The target is a PemK/MazF family toxin from a type II toxin-antitoxin system of Leuconostoc. The site examined here consists mostly of loops, with neighbouring strands and a short stretch of helix.

Target sequence: MADSNKISHMRRWGNRKITLQREYEADCRSTDNKNVLQGGIYNVNFGTNLGKEVDKNRPAIVVSNQQFNNRKNGLIVVAPLTGTLVLKKNGYPKYDYHFVLKKNDYNFLEKDSTIEFNHVRSVSSKRIDSENPYGFVDPSTLNAILDKFKRFFR

The starting design was a helical minibinder of 76 residues: MSREERIVRRIMRRVSDFSEEELEELSLHVEVIAEFDPKTRERAIDFVARRYGHVDRERMKRALREAVREVRELRQ

Predicted structure:
């Protein structure tokens, strides 16, 4: 019997990870996250992971502070975006671990999107293969997002 | 302290009495912004200028553009 689609994707991602690791080892500058700013929304390759973990290329917001991002360890902390909105009747997010970004406010988004705090993770900057972000959230929105993260963990 | 950080600090001090922490943060932002393409650099400069709202936005943007330009020249 053939493997499921997810298992096939896991195998391909395994090969891709080896390639990325070899590139990392061959280029000392690959640990230098030169193009990452807090508040930027980037295409992030989450790969293929277990169960309900986020997979595939997704837009994600960089939430780690800039002193962390500029470390030469090649790590950033991101939260993925989804185009799925799960709202109460009053229009607010159903879950307290969601933050909604409106396309009308951020025209680089294809549609209204949700930041999913429950999927926040550290990733290697090798998972960002673009030189530029899609765009930035404005500073007041960034502060609101970071405040909601703080409340999520407290 | 890196040559890039010294450049950023010199330029930004002309604009405001930034704290040492603020100057460090501004330097980190400029270093990253210098890597972006021109359109993204302008967006990022606007983003950073808005984070320092106690300074006139256009003065801040002009200073950030100068800092980014000098950092890019140093890297050449």
């Amino acid at each position: 019997m053939a493997d499921s689609n997810k298992i096939s994707h896991m195998r391909r991602w395994g090969n891709r990870k080896i390639t990325l690791q070899r590139e990392y080892e061959a280029d000392c500058r690959s640990t230098d996250n030169k193009n990452v700013l807090q508040g930027g929304i980037y295409n992030v390759n989450f790969g293929t992971n277990l169960g309900k973990e986020v997979d595939k290329n997704r837009p994600a917001i960089v939430v780690s502070n800039q002193q962390f991002n500029n470390r030469k360890n090649g790590l950033i902390v991101v939260a993925p975006l989804t185009g799925t909105l799960v709202l109460k009747k009053n229009g607010y997010p159903k879950y307290d671990y969601h933050f909604v970004l409106k396309k009308n406010d951020y025209n680089f988004l294809e549609k209204d999107s949700t930041i999913e705090f429950n999927h926040v993770r550290s990733v290697s900057s090798k998972r960002i293969d673009s030189e530029n972000p899609y765009g930035f959230v404005d500073p007041s929105t960034l502060n609101a997002i970071l405040d909601k993260f703080k409340r999520f963990f407290r | 302290m890196s040559r890039e950080e010294r450049i950023v600090r010199r330029i930004m001090r002309r604009v405001s009495d930034f704290s040492e922490e603020e100057l460090e943060e501004l330097s980190l932002h400029v270093e990253v912004i210098a890597e972006f393409d021109p359109k993204t650099r302008e967006r990022a400069i606007d983003f950073v200028a808005r984070r320092y709202g106690h300074v006139d936005r256009e003065r801040m943007k002009r200073a950030l553009r100068e800092a980014v330009r000098e950092v890019r020249e140093l890297r050449q």

All structures and outcomes described here were computed, and no affinity measurement backs any of them. Every edit was made to the binder, and each design was built from and compared with the current lead, the best design up to that point.

## Design 1: L28Q and E35R

In the binder's second helix, L28 lay against target Q66, Q67 and N70, while E35 touched target K34. With L28Q and E35R, predicted binding was essentially unchanged, and neither edit was kept. Q28 hydrogen-bonded to target N70 but lost the other contacts, and R35 put a positive charge beside target K34. Gains and losses may have cancelled.

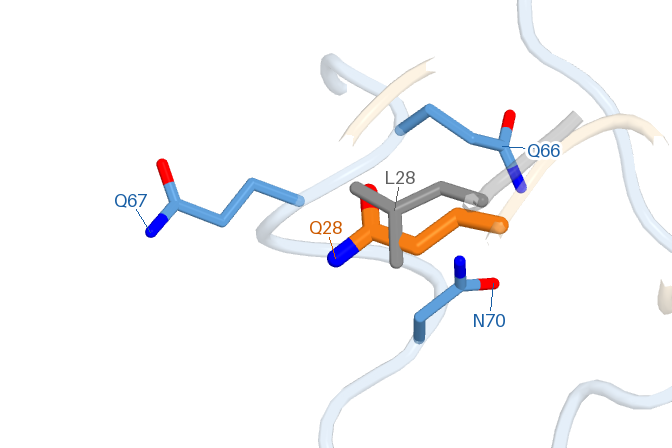
L28Q near target Q66, Q67 and N70, with the old side chain gray, the new one orange and target residues blue. Here and below, any dashes link polar atoms that lie close in one sampled model; a bond that most other predictions lack is treated as absent in the text.

## Design 2: V32L

V32L enlarged a second-helix valine that rested on target K34, N35 and L37. The design ranked far worse and could not be placed reliably on the target. This loop probably suits a compact side chain, leaving little room for leucine's longer reach.

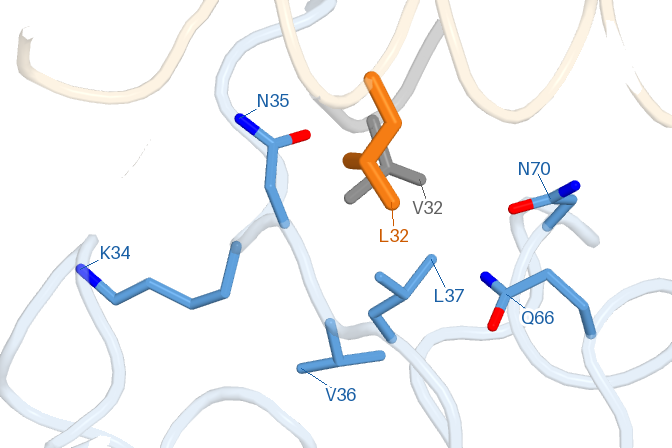
V32L among target K34, N35, V36 and L37.

## Design 3: F36M and R50L

F36M replaced a binder loop residue touching target N35, L37, N132, P133 and F136, and R50L changed a third-helix contact with target P139. The modelled interface deteriorated. L50 still met target P139, but M36 reached only target L37, and binder D37 stopped packing against target N132. Losing the broad aromatic ring was the likelier cause, though the edits were not separated.

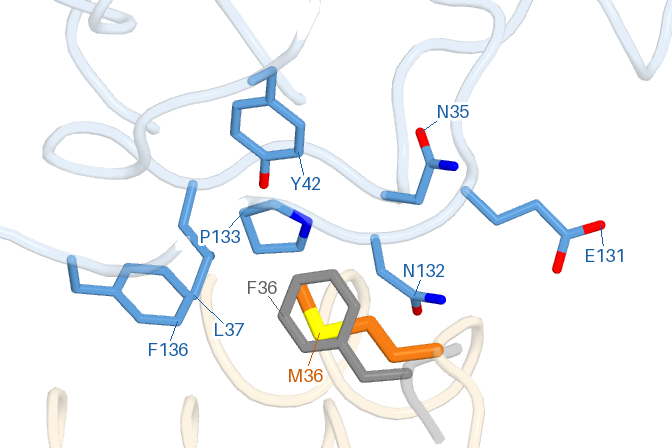
F36M beside target N35, L37, N132, P133 and F136.

## Design 4: F47Y and R50K

In the third helix, F47 contacted target F136, P139 and L142, and R50 leaned on target P139. Together, F47Y and R50K were predicted to strengthen binding, and this design became the current lead.

Y47 gave up target L142 but stayed against F136 and P139 and hydrogen-bonded to the backbone of target Q38. K50 kept its proline contact and formed a salt bridge with target D138, while binder R43 gained a hydrogen bond to the backbone of target Y134. Tyrosine plausibly suited a hydrophobic patch with a polar rim, and lysine the nearby acid, but neither can be credited alone.

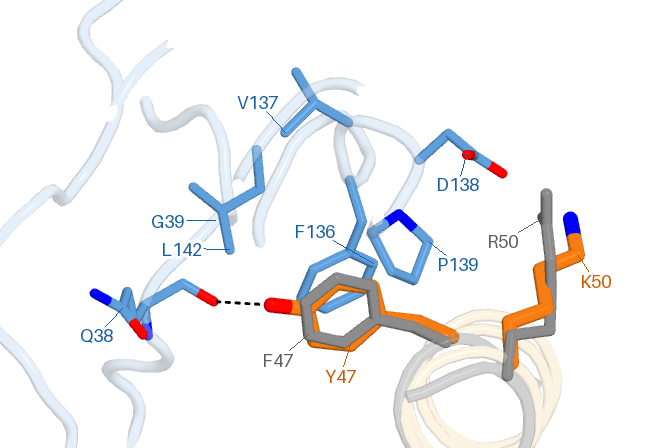
F47Y and R50K with target Q38, F136, D138, P139 and L142.

## Design 5: H29L and I33F

Binder H29 sat against target L37 and Q66, whereas I33 only grazed L37. Predicted binding was sharply reduced by H29L with I33F. No dependable bound arrangement emerged to explain why, although the bulkier phenylalanine may have crowded its neighbours.

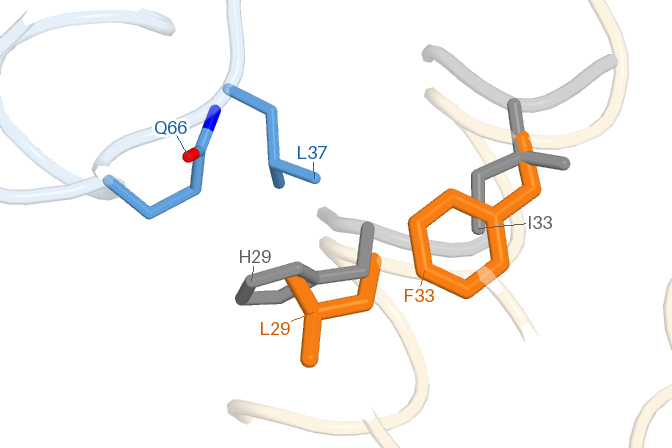
H29L and I33F next to target L37 and Q66.

## Design 6: E24Q and F36Y

E24Q neutralized a second-helix residue that now only brushed target Q67. F36Y added a hydroxyl to the ring lying on target N35, L37, P133 and F136. The pair ranked worse.

Q24 remained marginal. Y36 hydrogen-bonded to target Y42 and the N35 backbone and touched N132, but lost target F136, and binder R43 lost its bond to target Y134. The new bonds may not have repaid the cost of taking a hydroxyl out of water and rearranging the packing.

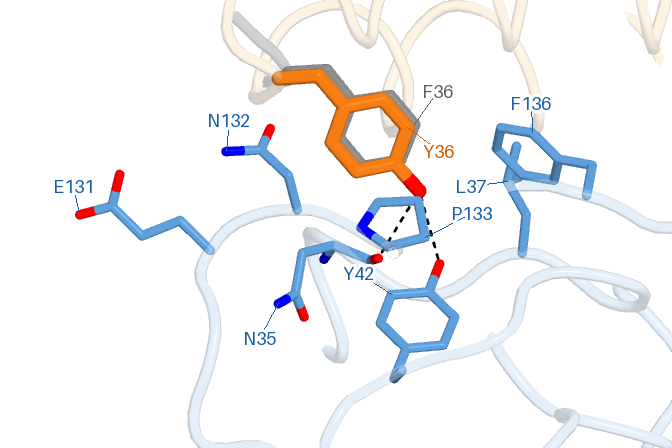
F36Y with target N35, L37, Y42, N132, P133 and F136.

## Design 7: F36I

F36I, made alone, removed the ring that spanned target N35, L37, P133 and F136. It was expected to hurt binding badly, and the binder's position became uncertain. Hydrophobicity alone was apparently insufficient: a short, branched side chain probably could not bridge both stretches of the target.

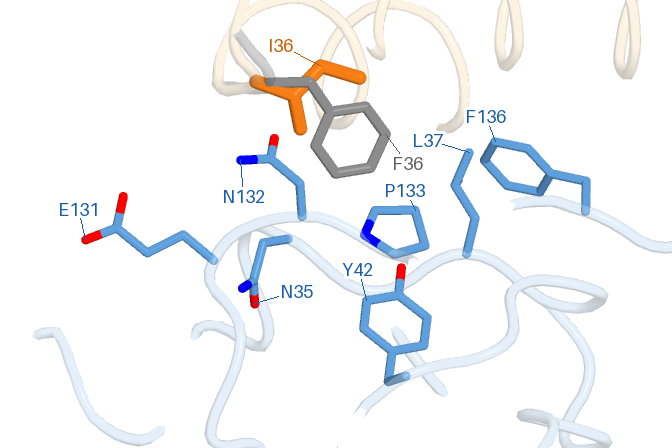
F36I laid onto the earlier design's pose, near target N35, L37, P133 and F136.

## Design 8: E24S

E24S shortened the glutamate at the fringe of target Q67. The design ranked about level with the current lead and was not adopted. S24 made no consistent target contact, suggesting that this position contributed little.

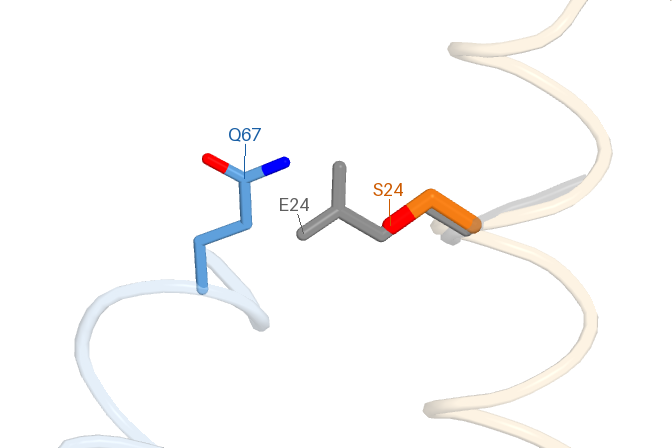
E24S beside target Q67.

## Design 9: V32N and R51K

In the current lead, V32 nestled against target K34, N35, V36 and L37, and R51 touched target P139. V32N with R51K was predicted to weaken binding greatly, leaving no trustworthy model of the complex. Polar asparagine may have been a poor partner for target V36 and L37, though R51K could have contributed.

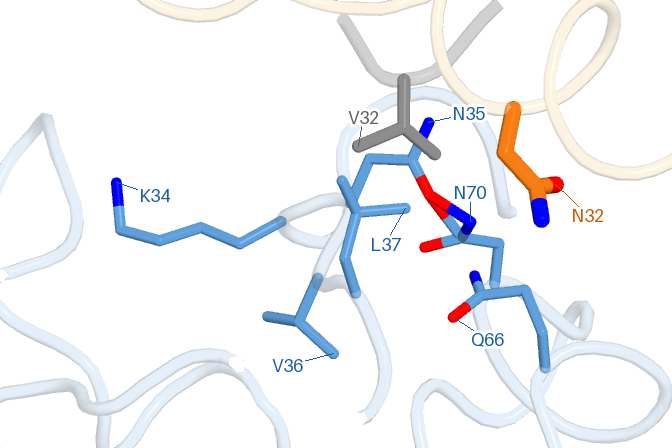
V32N facing target K34, N35, V36 and L37.

## Design 10: T40Q

T40Q lengthened a third-helix residue seated on target N132 and P133. The modelled interface deteriorated severely, and its contacts could no longer be assigned. Glutamine was probably too long for a place where the helix ran close to the target loop.

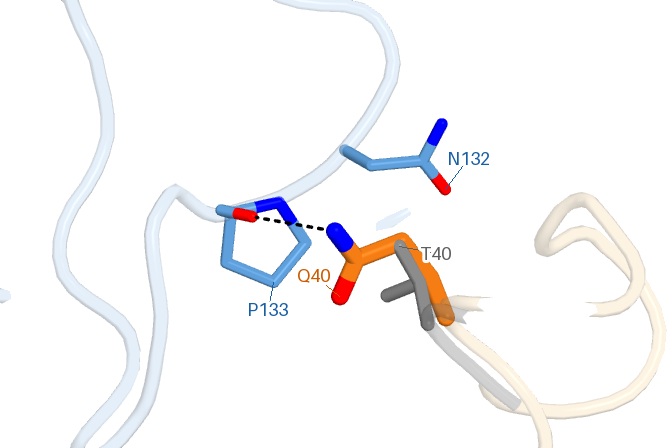
T40Q next to target N132 and P133.

## Design 11: V32S and F36H

V32S altered the contact with target K34 through L37, and F36H altered the ring on target N35, L37, P133 and F136. This combination ranked far below the current lead and had no well-defined placement. Making both side chains smaller and more polar likely stripped hydrophobic cover from target L37.

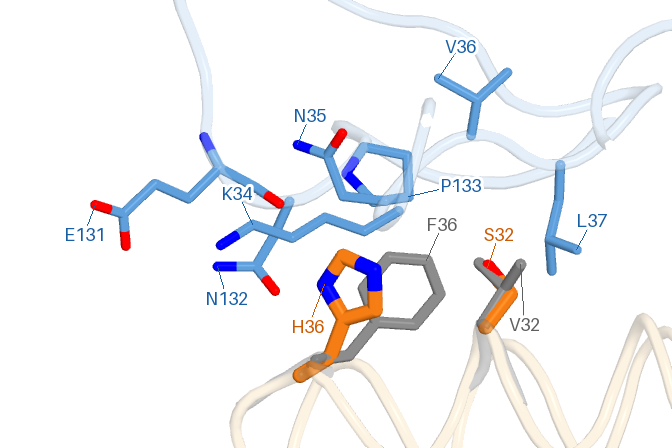
V32S and F36H overlaid on the earlier design's pose, with target K34, N35, L37 and P133.

## Design 12: I33T and D37N

Binder I33 lightly touched target L37, while binder D37, in the loop, held target N132 through packing and both backbone and side-chain hydrogen bonds. Predicted binding fell steeply with I33T and D37N. The complex was too uncertain to show a cause. Asparagine may have disturbed the hydrogen bonding, or threonine the binder's own packing.

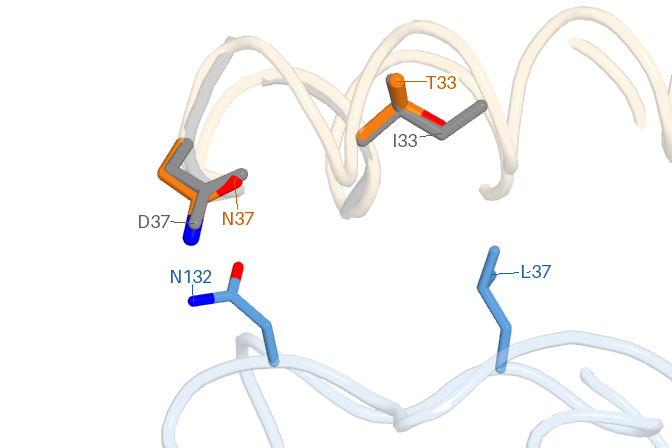
I33T and D37N set on the earlier design's pose, beside target L37 and N132.

## Design 13: Y47I

Y47I replaced the tyrosine that lay on target F136 and P139 and bonded to the Q38 backbone. The design ranked much worse, with no convincing bound position. Isoleucine lacks both the flat ring and the hydroxyl, so it probably could serve neither role.

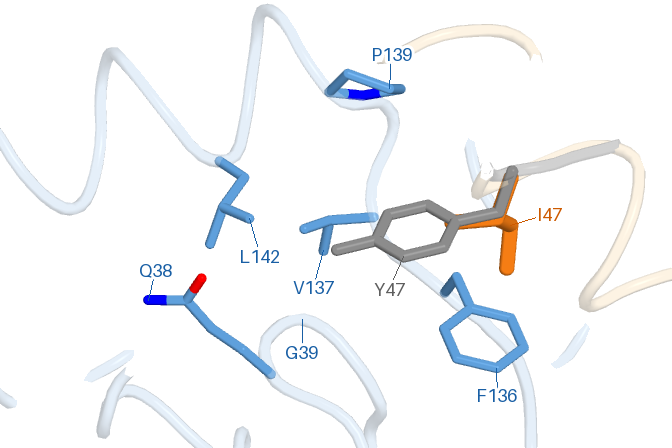
Y47I placed on the earlier design's pose, near target Q38, F136 and P139.

## Design 14: V32E and A44S

V32E put a charge where valine met target K34 through L37, and A44S added a hydroxyl to a third-helix contact with target F136. The edits were expected to hurt binding greatly, and no reliable arrangement resulted. Any attraction to target K34 was perhaps outweighed by placing polar groups on hydrophobic surfaces.

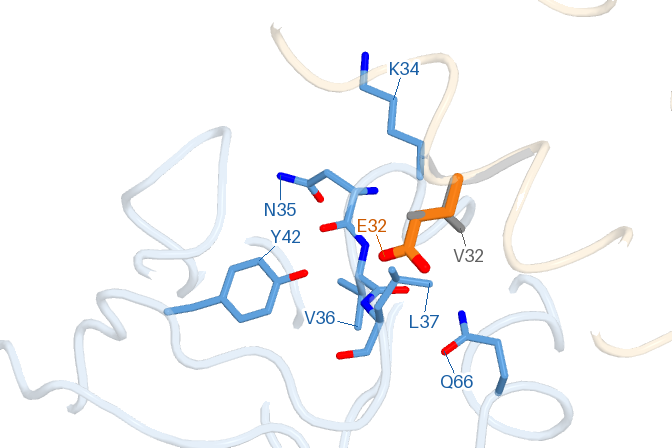
V32E laid onto the earlier design's pose, among target K34, N35, V36 and L37.

## Design 15: H29M

H29M exchanged the second-helix histidine that touched target L37 and Q66. Predicted binding was improved, and the edit joined F47Y and R50K in the current lead.

M29 kept the same partners. Elsewhere, binder E24 and R51 gained hydrogen bonds to target Q67 and Q38 respectively, while binder R43 lost its bond to target Y134. The contacts of M29 did not themselves explain the gain, but flexible, nonpolar methionine may have fitted the target leucine better and let the helices settle.

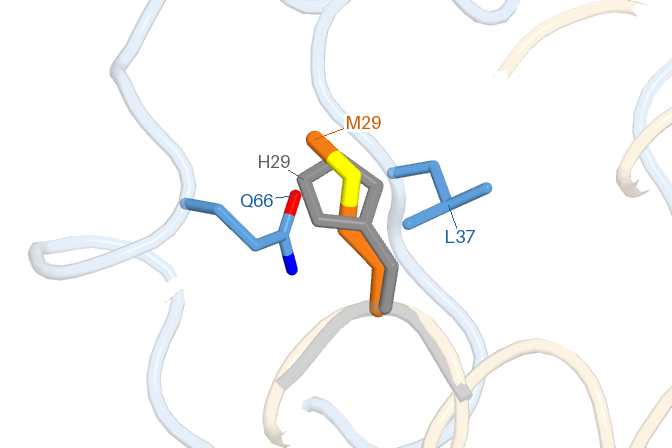
H29M against target L37 and Q66.

## Design 16: E24K

E24K reversed the charge of the glutamate now hydrogen-bonded to target Q67. A large loss of binding was predicted, and the binder's placement became unreliable. Since serine had been tolerated in the previous lead, the added positive charge or long side chain may have mattered more than the missing glutamate.

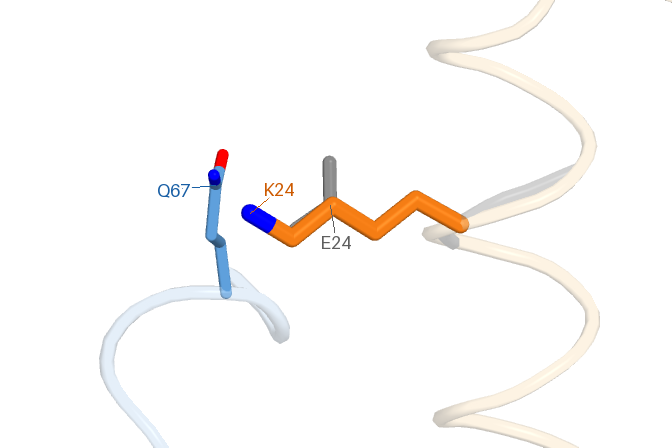
E24K overlaid on the earlier design's pose, beside target Q67.

## Design 17: V32F and Y47S

V32F enlarged the residue against target K34 through L37, while Y47S shrank the one engaging target Q38, F136 and P139. The design ranked far worse and yielded no credible complex. Crowding at the first position and lost packing at the second were both plausible.

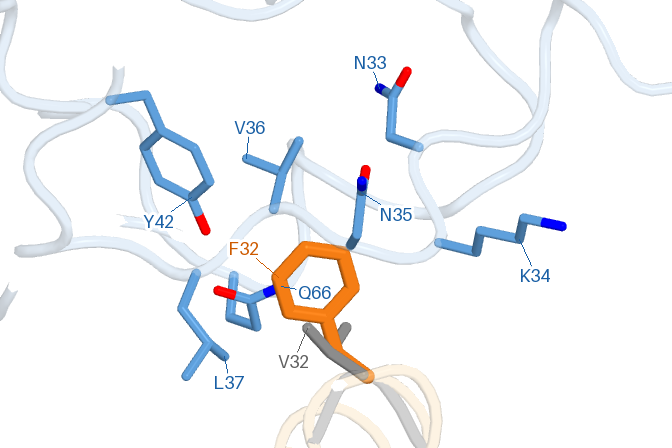
V32F set on the earlier design's pose, with target K34, N35, V36 and L37.

## The final lead and what the target favors

Design 15, carrying H29M, F47Y and R50K, was the best overall: MSREERIVRRIMRRVSDFSEEELEELSLMVEVIAEFDPKTRERAIDYVAKRYGHVDRERMKRALREAVREVRELRQ

It ranked far better than the starting design, and its interface was predicted with confidence.

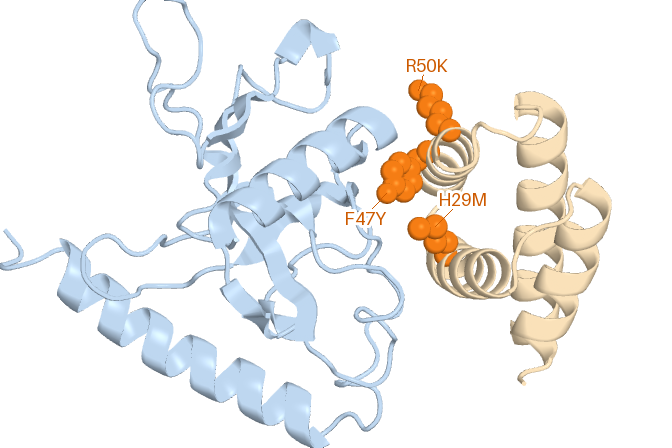
The final complex, with the target pale blue, the binder pale orange and the side chains changed by H29M, F47Y and R50K as orange spheres.

The predictions favored closely fitted hydrophobic side chains around target L37: methionine at binder position 29, compact valine at 32, and phenylalanine at 36, which also reached target P133. Binder I33 completed this cluster but was never edited alone. Against target N132, they favored retaining binder D37 for hydrogen bonding and the short T40 for packing.

On target F136 and P139, the preferred arrangement placed the binder's small A44 alongside Y47, whose hydroxyl reached the target Q38 backbone. Binder K50 and R51 also lay against target P139, with R51 bonding to target Q38. The salt bridge from K50 was absent in the final model, so it should not be treated as a requirement.

The predictions argued against larger or polar residues at binder position 32, replacing the phenylalanine at 36, lengthening 40, removing the ring at 47, and lysine at 24, although several substitutions were seen only in pairs. Serine at 24, and glutamine at 28 together with arginine at 35, were tolerated without gain. Added hydrogen bonds appeared most useful when the main hydrophobic packing survived.